Substitutions in an antibody Fv designed against sensory rhodopsin transducer

The target was a bacterial sensory rhodopsin transducer.

Target sequence: MMVQEGNFTWVVPDGWLPPEGGEGDLINHESLMIMNTGAEQANLVIDIYFDDRPPVKGLAQIVEAERIKAIRLDKPEELGFRIPHATQYALRIRSNVKVIVQYGRMDVRQSNLAYYGTMAYPVN

Starting Fv, numbered sequentially along each chain: VH: EVQLVQSGAEVKKPGESLKISCKGSGYTFTNYWIGWVRQMPGKGLEWMGMIDADDSDIYYSEKFKVQVTISADKSISTAYLQWSSLKASDTAMYYCARTDWLKYFVMDYWGQGTLVTVSS VL: DIVMTQTPLSLSVTPGQPASISCRSSQSLQLGKNSLFVHWYLQKPGQSPQLLIYEGSKRFSGVPDRFSGSGSGTDFTLKISRVEAEDVGVYYCMQVIRVPTTFGQGTKVEIK

Folding the sequences together gives this model.
Amino acid sequence: MMVQEGNFTWVVPDGWLPPEGGEGDLINHESLMIMNTGAEQANLVIDIYFDDRPPVKGLAQIVEAERIKAIRLDKPEELGFRIPHATQYALRIRSNVKVIVQYGRMDVRQSNLAYYGTMAYPVN
Amino acid sequence: EVQLVQSGAEVKKPGESLKISCKGSGYTFTNYWIGWVRQMPGKGLEWMGMIDADDSDIYYSEKFKVQVTISADKSISTAYLQWSSLKASDTAMYYCARTDWLKYFVMDYWGQGTLVTVSS
Amino acid sequence: DIVMTQTPLSLSVTPGQPASISCRSSQSLQLGKNSLFVHWYLQKPGQSPQLLIYEGSKRFSGVPDRFSGSGSGTDFTLKISRVEAEDVGVYYCMQVIRVPTTFGQGTKVEIK
């Protein structure tokens, strides 16, 4: 029997991609980190909800068995959609097997260099 | 054997409501999604949307999301497609299909179709 | 929406000869090296569609080995190595990488 850790559904209720900024490795961005501890591939669907427009649903992702994936939310080639900067949004991540999900934001527009990370909220 | 059995053909007038059904058997209904596909006379296939049979979450094609309502009743292993006010342009064959999340939402088994004819 | 463009739209084939159907997407249907988000269906005359090939190249249960699928990125192909009478119908590709999932226009295959 294959033991899968985590949950099938996760939400990040507070996404906000900072305006473009920073230099080199210290640039404004957001990341979604997904961990699959199981023996089977995780097939995921990401939905994006906005406060001012209809959601964008059904963005496919995979995480291979016993692997992680970090998705840059500022890179449409990684996410499958260009999230507008400075726009309030939220994420729902659904998976066919249990996974563990984390979210982070880097905002380096100020000299104090803000970094924010949190576990996504598990739902079920 | 996996089967999807759809309700029978319908002849309706514009402005009437309609709810057609798709009953799944031979598998665990709540382990799969049900997709709906329209085929207008002489035309190709159009994906309308799909529903998770377990929690009733719904993904719609934008074209259809204000025109139809997709629903399911897992206690009787049945999905539904519903119009509140039919138009002549809704005349088409409507298929349901079992959608397998494990295989990237492939529609592996299809119902026989429900022909909906809307005319004055 | 991702547009799926099939070529040819119609194909007339002598029995026993090969057939090839192309499907091109407006965006890549490949994530990483191993995952292809495209499926192929056949609708025989008067029948519901049936699954032939899933995930770009995998044959569904009961599908004869004369059917094969291949491709990468935006370009995908369904091949029939030797067309038989029961292969007539309309073949559809379908992308499933994002909602709305979308079909190609269909390729009608007939016997000469």

All structures and binding effects reported here were predicted by computation, and none was measured in the laboratory.

1. The first variant combined VH Trp101Gln in CDR-H3 with VL Leu31Ile in CDR-L1, and computed binding went down. In the starting design, the tryptophan lay against target Arg94, Ser95 and Asn96 and hydrogen-bonded to the backbone of target Asn43, while the leucine touched target Ala60. The variant could not be placed reliably on the target. Loss of the broad indole surface was a plausible cause, although the two substitutions were not separated. The starting design remained the parent sequence.

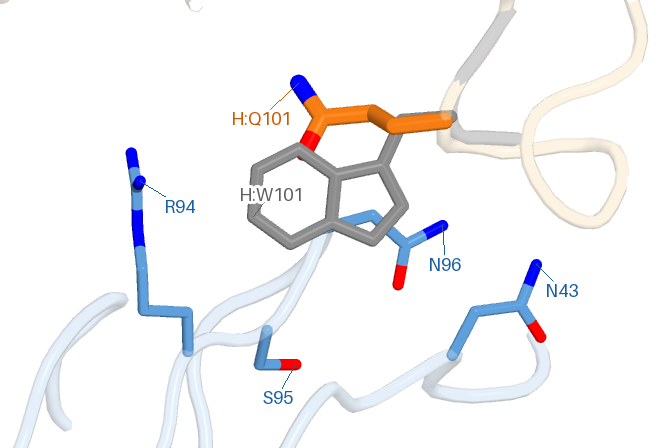
VH Trp101Gln overlaid on the parent pose near target Asn43, Arg94, Ser95 and Asn96, with the old side chain gray, the new one orange and target residues blue. In every panel, a dashed line is a polar contact in that particular model; a bond that most other predictions lack is treated as absent in the text.

2. With VH Asp57Trp and VH Tyr59Arg, both in CDR-H2, predicted affinity was far lower. The aspartate had formed salt bridges with target Arg92 and Arg94. The tyrosine had covered target Val45, Asp47, Lys57 and Gly58, with a hydrogen bond to that Asp47. No dependable pose emerged, but removing an acid and adding a positive charge probably suited this largely basic patch poorly.

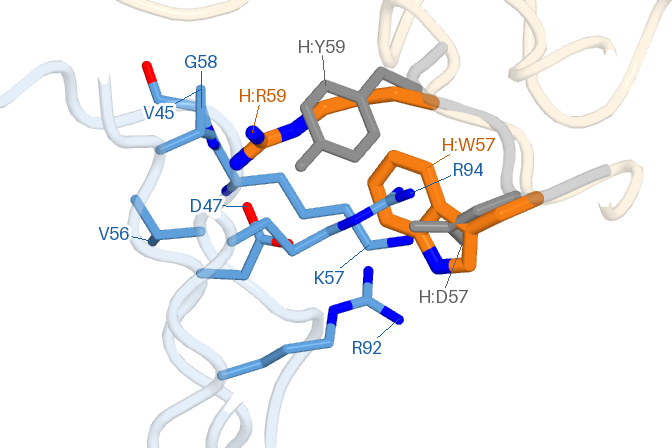
VH Asp57Trp and Tyr59Arg overlaid on the parent pose near target Asp47, Lys57, Arg92 and Arg94.

3. VH Tyr59Asn alone was strongly disfavored by the calculation. The binding pose became uncertain, so no contacts could be assigned to the new residue. Asparagine can form hydrogen bonds, but it was probably too short to reach target Asp47 as tyrosine had, and it offered no ring to cover target Val45 and Lys57.

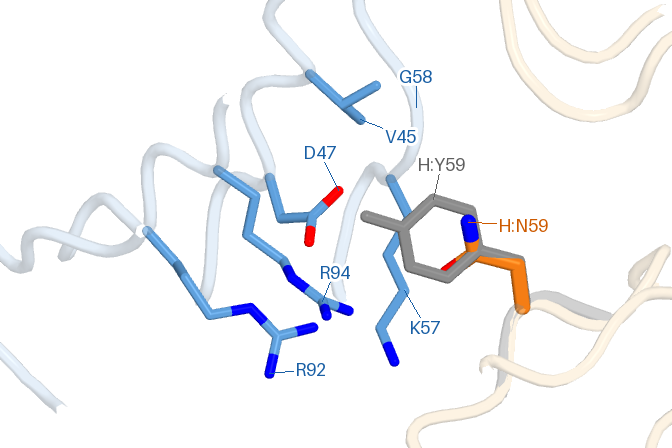
VH Tyr59Asn overlaid on the parent pose near target Val45, Asp47, Lys57 and Gly58.

4. VH Asp55Arg, a charge reversal in CDR-H2, was predicted to be harmful. The aspartate had paired with target Arg94, and the variant had no well-defined pose. Either loss of that salt bridge or repulsion between the arginines could have been responsible. The parent sequence was left unchanged.

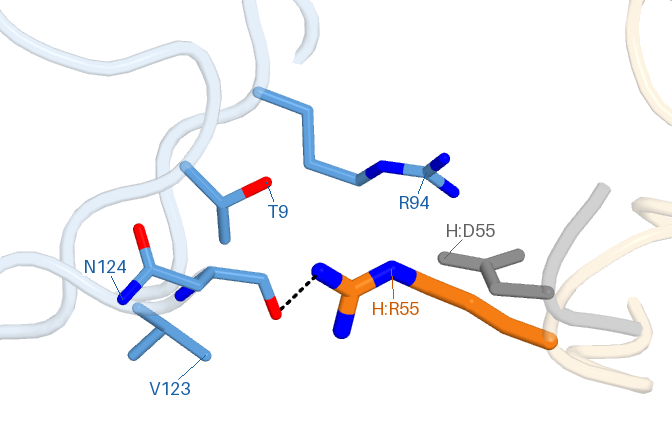
VH Asp55Arg with target Thr9, Arg94, Val123 and Asn124.

5. When VH Leu102Tyr was introduced in CDR-H3, computed binding went up. The leucine had rested against target Asn96, with its backbone hydrogen-bonded to target Asn43. Tyrosine exchanged these interactions for contact with target Glu40 and Val97. Elsewhere, VH Trp101 settled against target Asn43, and VH Asp57 no longer sat close to the like charge of target Asp47. The longer reach of the ring, or these adjustments, may have supplied the gain. This variant became the parent sequence.

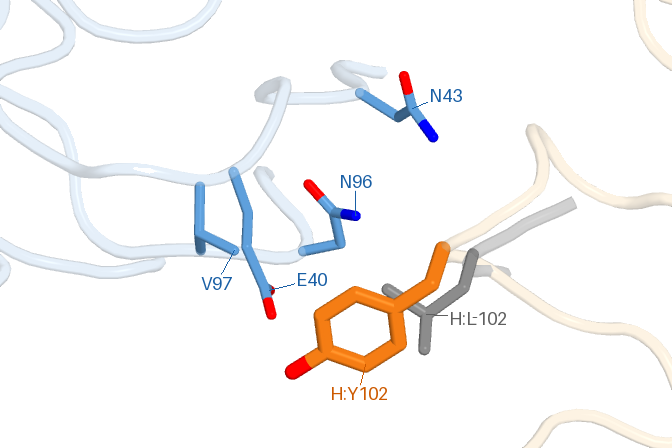
VH Leu102Tyr with target Glu40, Asn43, Asn96 and Val97.

6. VH Tyr102Asn together with VL Ser35Asn in CDR-L1 gave a higher predicted affinity. VH Asn102 gave up the tyrosine's contacts, restored the backbone hydrogen bond to target Asn43 and added a hydrogen bond to target Asn96. VL Asn35 stayed against target Ile62, as serine had, and also hydrogen-bonded to target Gln41. Amides both donate and accept hydrogen bonds, which may have suited this amide-rich surface, but the variant did not isolate either substitution. Both were carried forward.

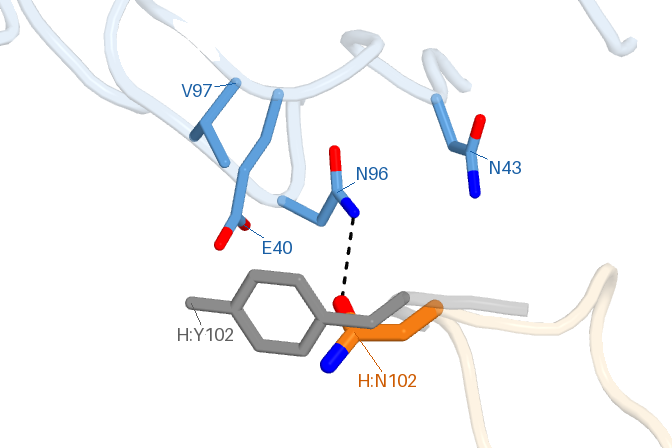
VH Tyr102Asn with target Glu40, Asn43, Asn96 and Val97.

7. VH Phe105Met in CDR-H3 was paired with VL Ile97Met in CDR-L3, and computed binding went down sharply. The phenylalanine had leaned on target Val45, whereas its replacement made no stable contact. VL Met97 preserved the main-chain hydrogen bond with target Ala60. The contacts therefore pointed to the lost hydrophobic interaction at VH 105, without excluding a cost from the VL substitution.

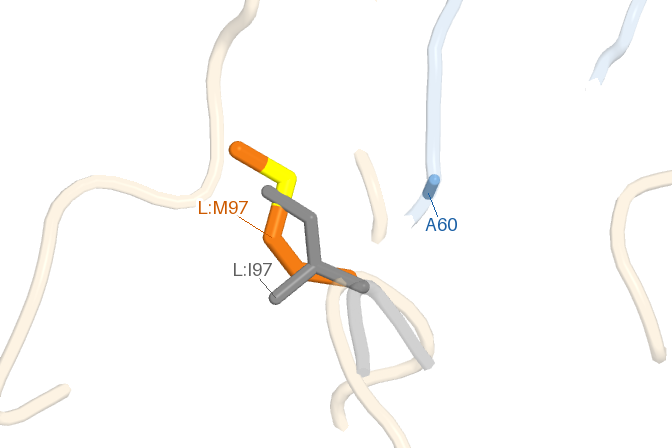
VL Ile97Met with target Ala60.

8. The combination of VH Tyr59Glu and VH Phe105Tyr was predicted to be very harmful. Both original rings had contacted target Val45, and no reliable pose was obtained after their replacement. Glutamate would have brought a negative charge toward target Asp47, and tyrosine a hydroxyl into a nonpolar contact. Either could have contributed, and neither was retained.

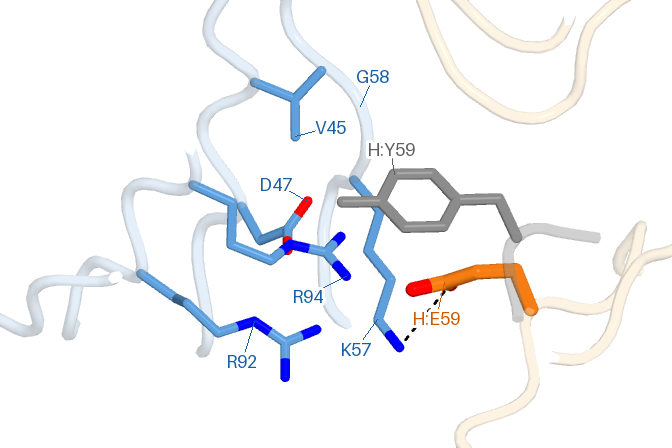
VH Tyr59Glu with target Val45, Asp47, Lys57, Gly58, Arg92 and Arg94.

9. VL Asn35Gly was predicted to be harmless, leaving computed binding about the same. Glycine lost the hydrogen bond to target Gln41 and only grazed target Ile62, so these interactions apparently contributed little on balance. This suggested that the gain in variant 6 owed more to VH Asn102, although serine itself was not restored here. The parent sequence kept VL Asn35.

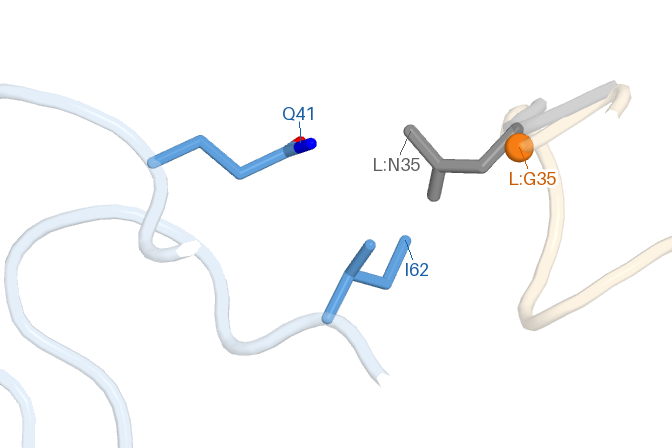
VL Asn35Gly with target Gln41 and Ile62.

10. For VH Asn102Glu with VL Val99Ala in CDR-L3, predicted affinity was much lower. Glutamate kept the backbone bond to target Asn43 and touched target Asn96, but no longer hydrogen-bonded to it. Alanine lost the valine's close fit and main-chain hydrogen bond with target Gly58. VH Trp33 and Asp57 also lost packing against target Arg94, as did VH Tyr59 against target Val45. A new salt bridge from VH Asp57 to target Lys57, and hydrogen bonds from VH Tyr104 to target Asn43 and Leu44, evidently did not compensate.

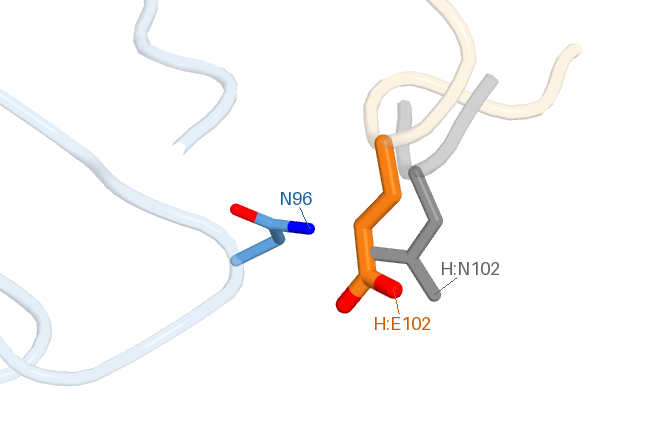
VH Asn102Glu beside target Asn96, with the parent overlaid on the variant's pose.

11. VH Asp55Gln combined with VH Tyr104Leu in CDR-H3 was favored by the calculation. Glutamine gave up the salt bridge to target Arg94 and found no lasting partner. Leucine stayed against target Asn43 but lacked the tyrosine's hydrogen bond to target Gln41 and contact with target Ile62. These local losses did not explain the gain, which may have arisen nearby: VH Ile58 gained a backbone hydrogen bond to target Lys57, and VH Trp101 closed against target Asn43. The result also suggested that variant 4 had suffered more from adding arginine than from losing aspartate. Both substitutions entered the parent sequence.

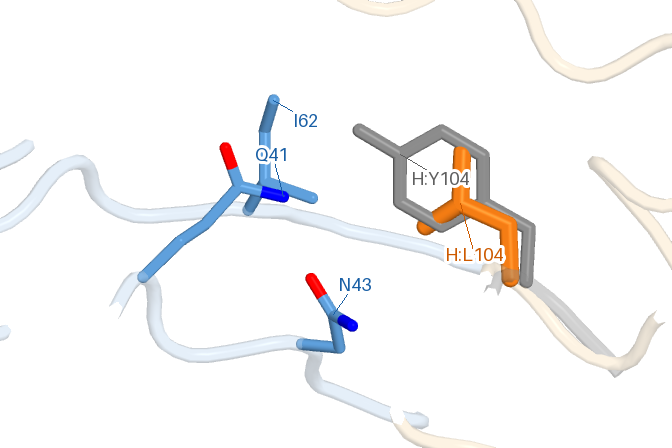
VH Tyr104Leu with target Gln41, Asn43 and Ile62.

12. With VH Tyr59Phe and VH Phe105Leu, computed binding went down steeply. VH Phe59 still met target Val45 and Lys57, but lost target Gly58 and, lacking a hydroxyl, the hydrogen bond to target Asp47. The leucine did not maintain contact with target Val45. VH Trp33 also parted from target Arg94, and VL Val99 lost its main-chain bond with target Gly58. These conservative substitutions appeared to loosen both chains, though their separate costs were unresolved.

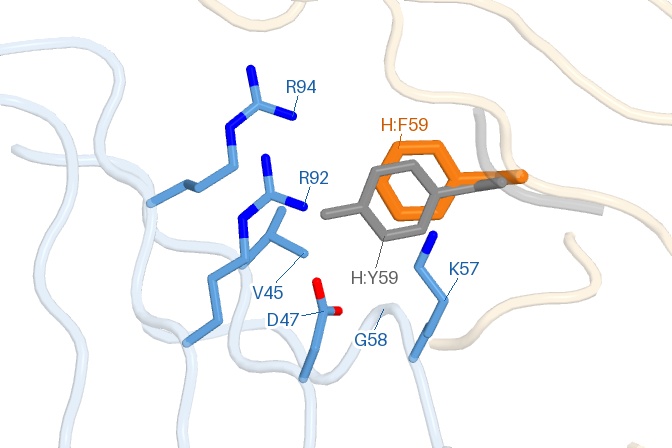
VH Tyr59Phe with target Val45, Asp47, Lys57 and Gly58.

13. The adjacent CDR-H3 substitutions VH Lys103Ser and VH Leu104Thr were disfavored by the calculation. VH 103 was only in marginal contact with target Asn43, whether lysine or serine. At VH 104, the leucine's firm contact with target Asn43 gave way to a light touch on that residue and target Ile62. The shorter, more polar threonine probably filled the space less well, although an effect of the serine remained possible.

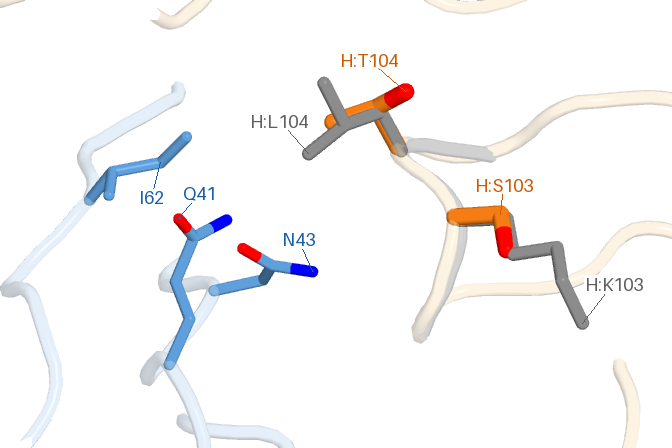
VH Lys103Ser and Leu104Thr with target Gln41, Asn43 and Ile62.

14. VL Val96Thr and VL Thr101Tyr, both in CDR-L3, left predicted affinity essentially unchanged. The valine had merely brushed target Ala60, and its replacement made no persistent contact, while VL 101 engaged the target in neither form. VL Leu31 gained contact with target Ala60 without evident benefit. Both substituted positions seemed peripheral, and the parent sequence was kept.

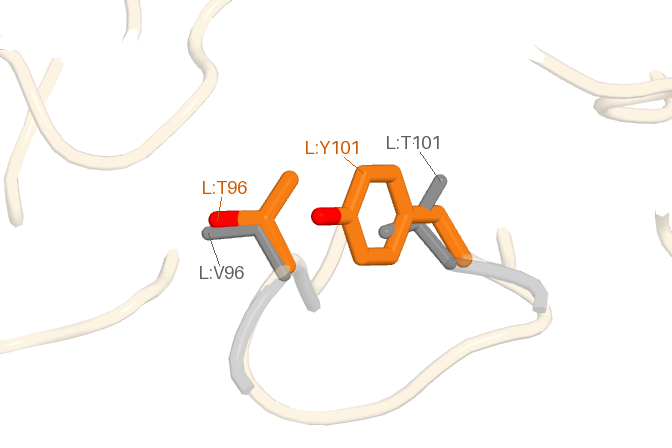
VL Val96Thr and Thr101Tyr, with no target residue near enough to be drawn.

15. The single substitution VH Trp101Asn lowered predicted affinity. In the parent sequence, tryptophan spanned target Asn43, Val45, Arg94, Ser95 and Asn96. Asparagine retained only its own backbone hydrogen bond to target Asn43 and contact with target Asn96. In CDR-H2, VH Ile58 lost its bond to target Lys57, and VH Tyr59 drew away from target Gly58. In agreement with variant 1, a small amide seemed unable to replace the indole.

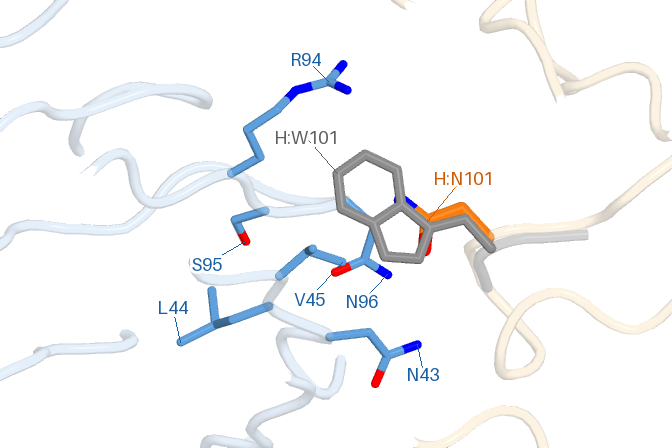
VH Trp101Asn with target Asn43, Val45, Arg94, Ser95 and Asn96.

16. VH Tyr59Glu, this time alone, was predicted to be harmful. Glutamate formed a salt bridge with target Arg94, but sat near the like charge of target Asp47 and lost the ring's contacts. VH Trp33 and Asp52 both lost their interactions with target Arg94, so the new bridge apparently came at their expense. The decline was smaller than in variant 8, hinting at a cost from VH Phe105Tyr there, although the parent sequences differed.

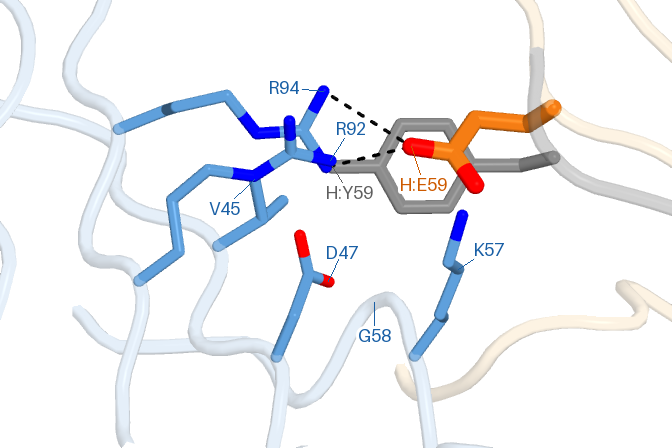
VH Tyr59Glu with target Val45, Asp47, Lys57 and Arg94.

17. VH Leu104Ile was combined with VL Val99Ile, and computed binding went down. VH Ile104 only skimmed target Gln41 and Asn43, where leucine had fitted against the latter. VL Ile99 still touched target Gly58 but lost the main-chain hydrogen bond to it. The backbone bond from VH Asn102 to target Asn43 also disappeared, as did the contacts of VH Trp33 with target Arg94 and VL Leu31 with target Gln61. Altered branching or added bulk may have displaced the loops, and neither substitution was retained.

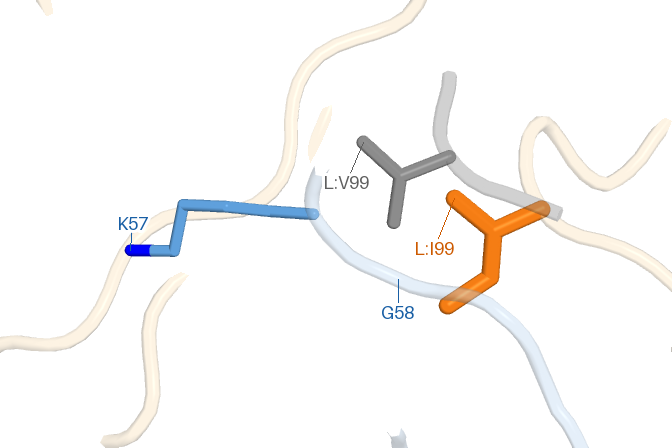
VL Val99Ile with target Lys57 and Gly58.

The best design overall was variant 11, whose predicted affinity was far higher than that of the starting Fv and whose interface was modelled with confidence. It differed from the start by VH Asp55Gln, Leu102Asn and Tyr104Leu, and by VL Ser35Asn.

Final sequence: VH: EVQLVQSGAEVKKPGESLKISCKGSGYTFTNYWIGWVRQMPGKGLEWMGMIDADQSDIYYSEKFKVQVTISADKSISTAYLQWSSLKASDTAMYYCARTDWNKLFVMDYWGQGTLVTVSS VL: DIVMTQTPLSLSVTPGQPASISCRSSQSLQLGKNNLFVHWYLQKPGQSPQLLIYEGSKRFSGVPDRFSGSGSGTDFTLKISRVEAEDVGVYYCMQVIRVPTTFGQGTKVEIK

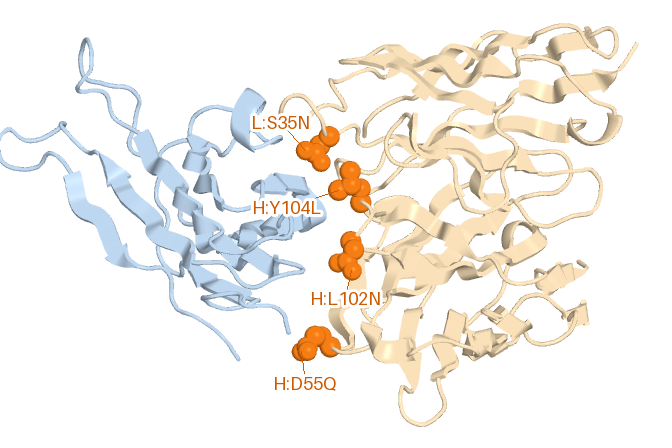
The final complex, with the target pale blue, the binder pale orange and side chains that differ from the start as orange spheres.

Taken together, the predictions favored aromatic side chains laid across the target's strands around Val45. The clearest preferences were tyrosine at VH 59, which combined ring packing with a hydrogen bond to target Asp47, and tryptophan at VH 101. Phenylalanine at VH 105 probably belonged with them, although it was only replaced in paired substitutions. Beside these rings, the best design held target Arg94 with VH Trp33, Asp52 and Asp57, the last also pairing with target Lys57 and Arg92.

The favored combinations placed a neutral amide at VH 102, facing target Asn96, and leucine at VH 104, against target Asn43. They kept valine at VL 99, preserving the main-chain pairing of CDR-L3 with target Gly58. VH 55 did not appear to need an acid, and VL 35, 96 and 101 tolerated the substitutions tried. The predictions argued against positive charge in CDR-H2 near the target's arginines, against smaller residues in place of the central aromatics and, on the weaker evidence of paired substitutions, against beta-branched residues at VH 104 or a change of size at VL 99.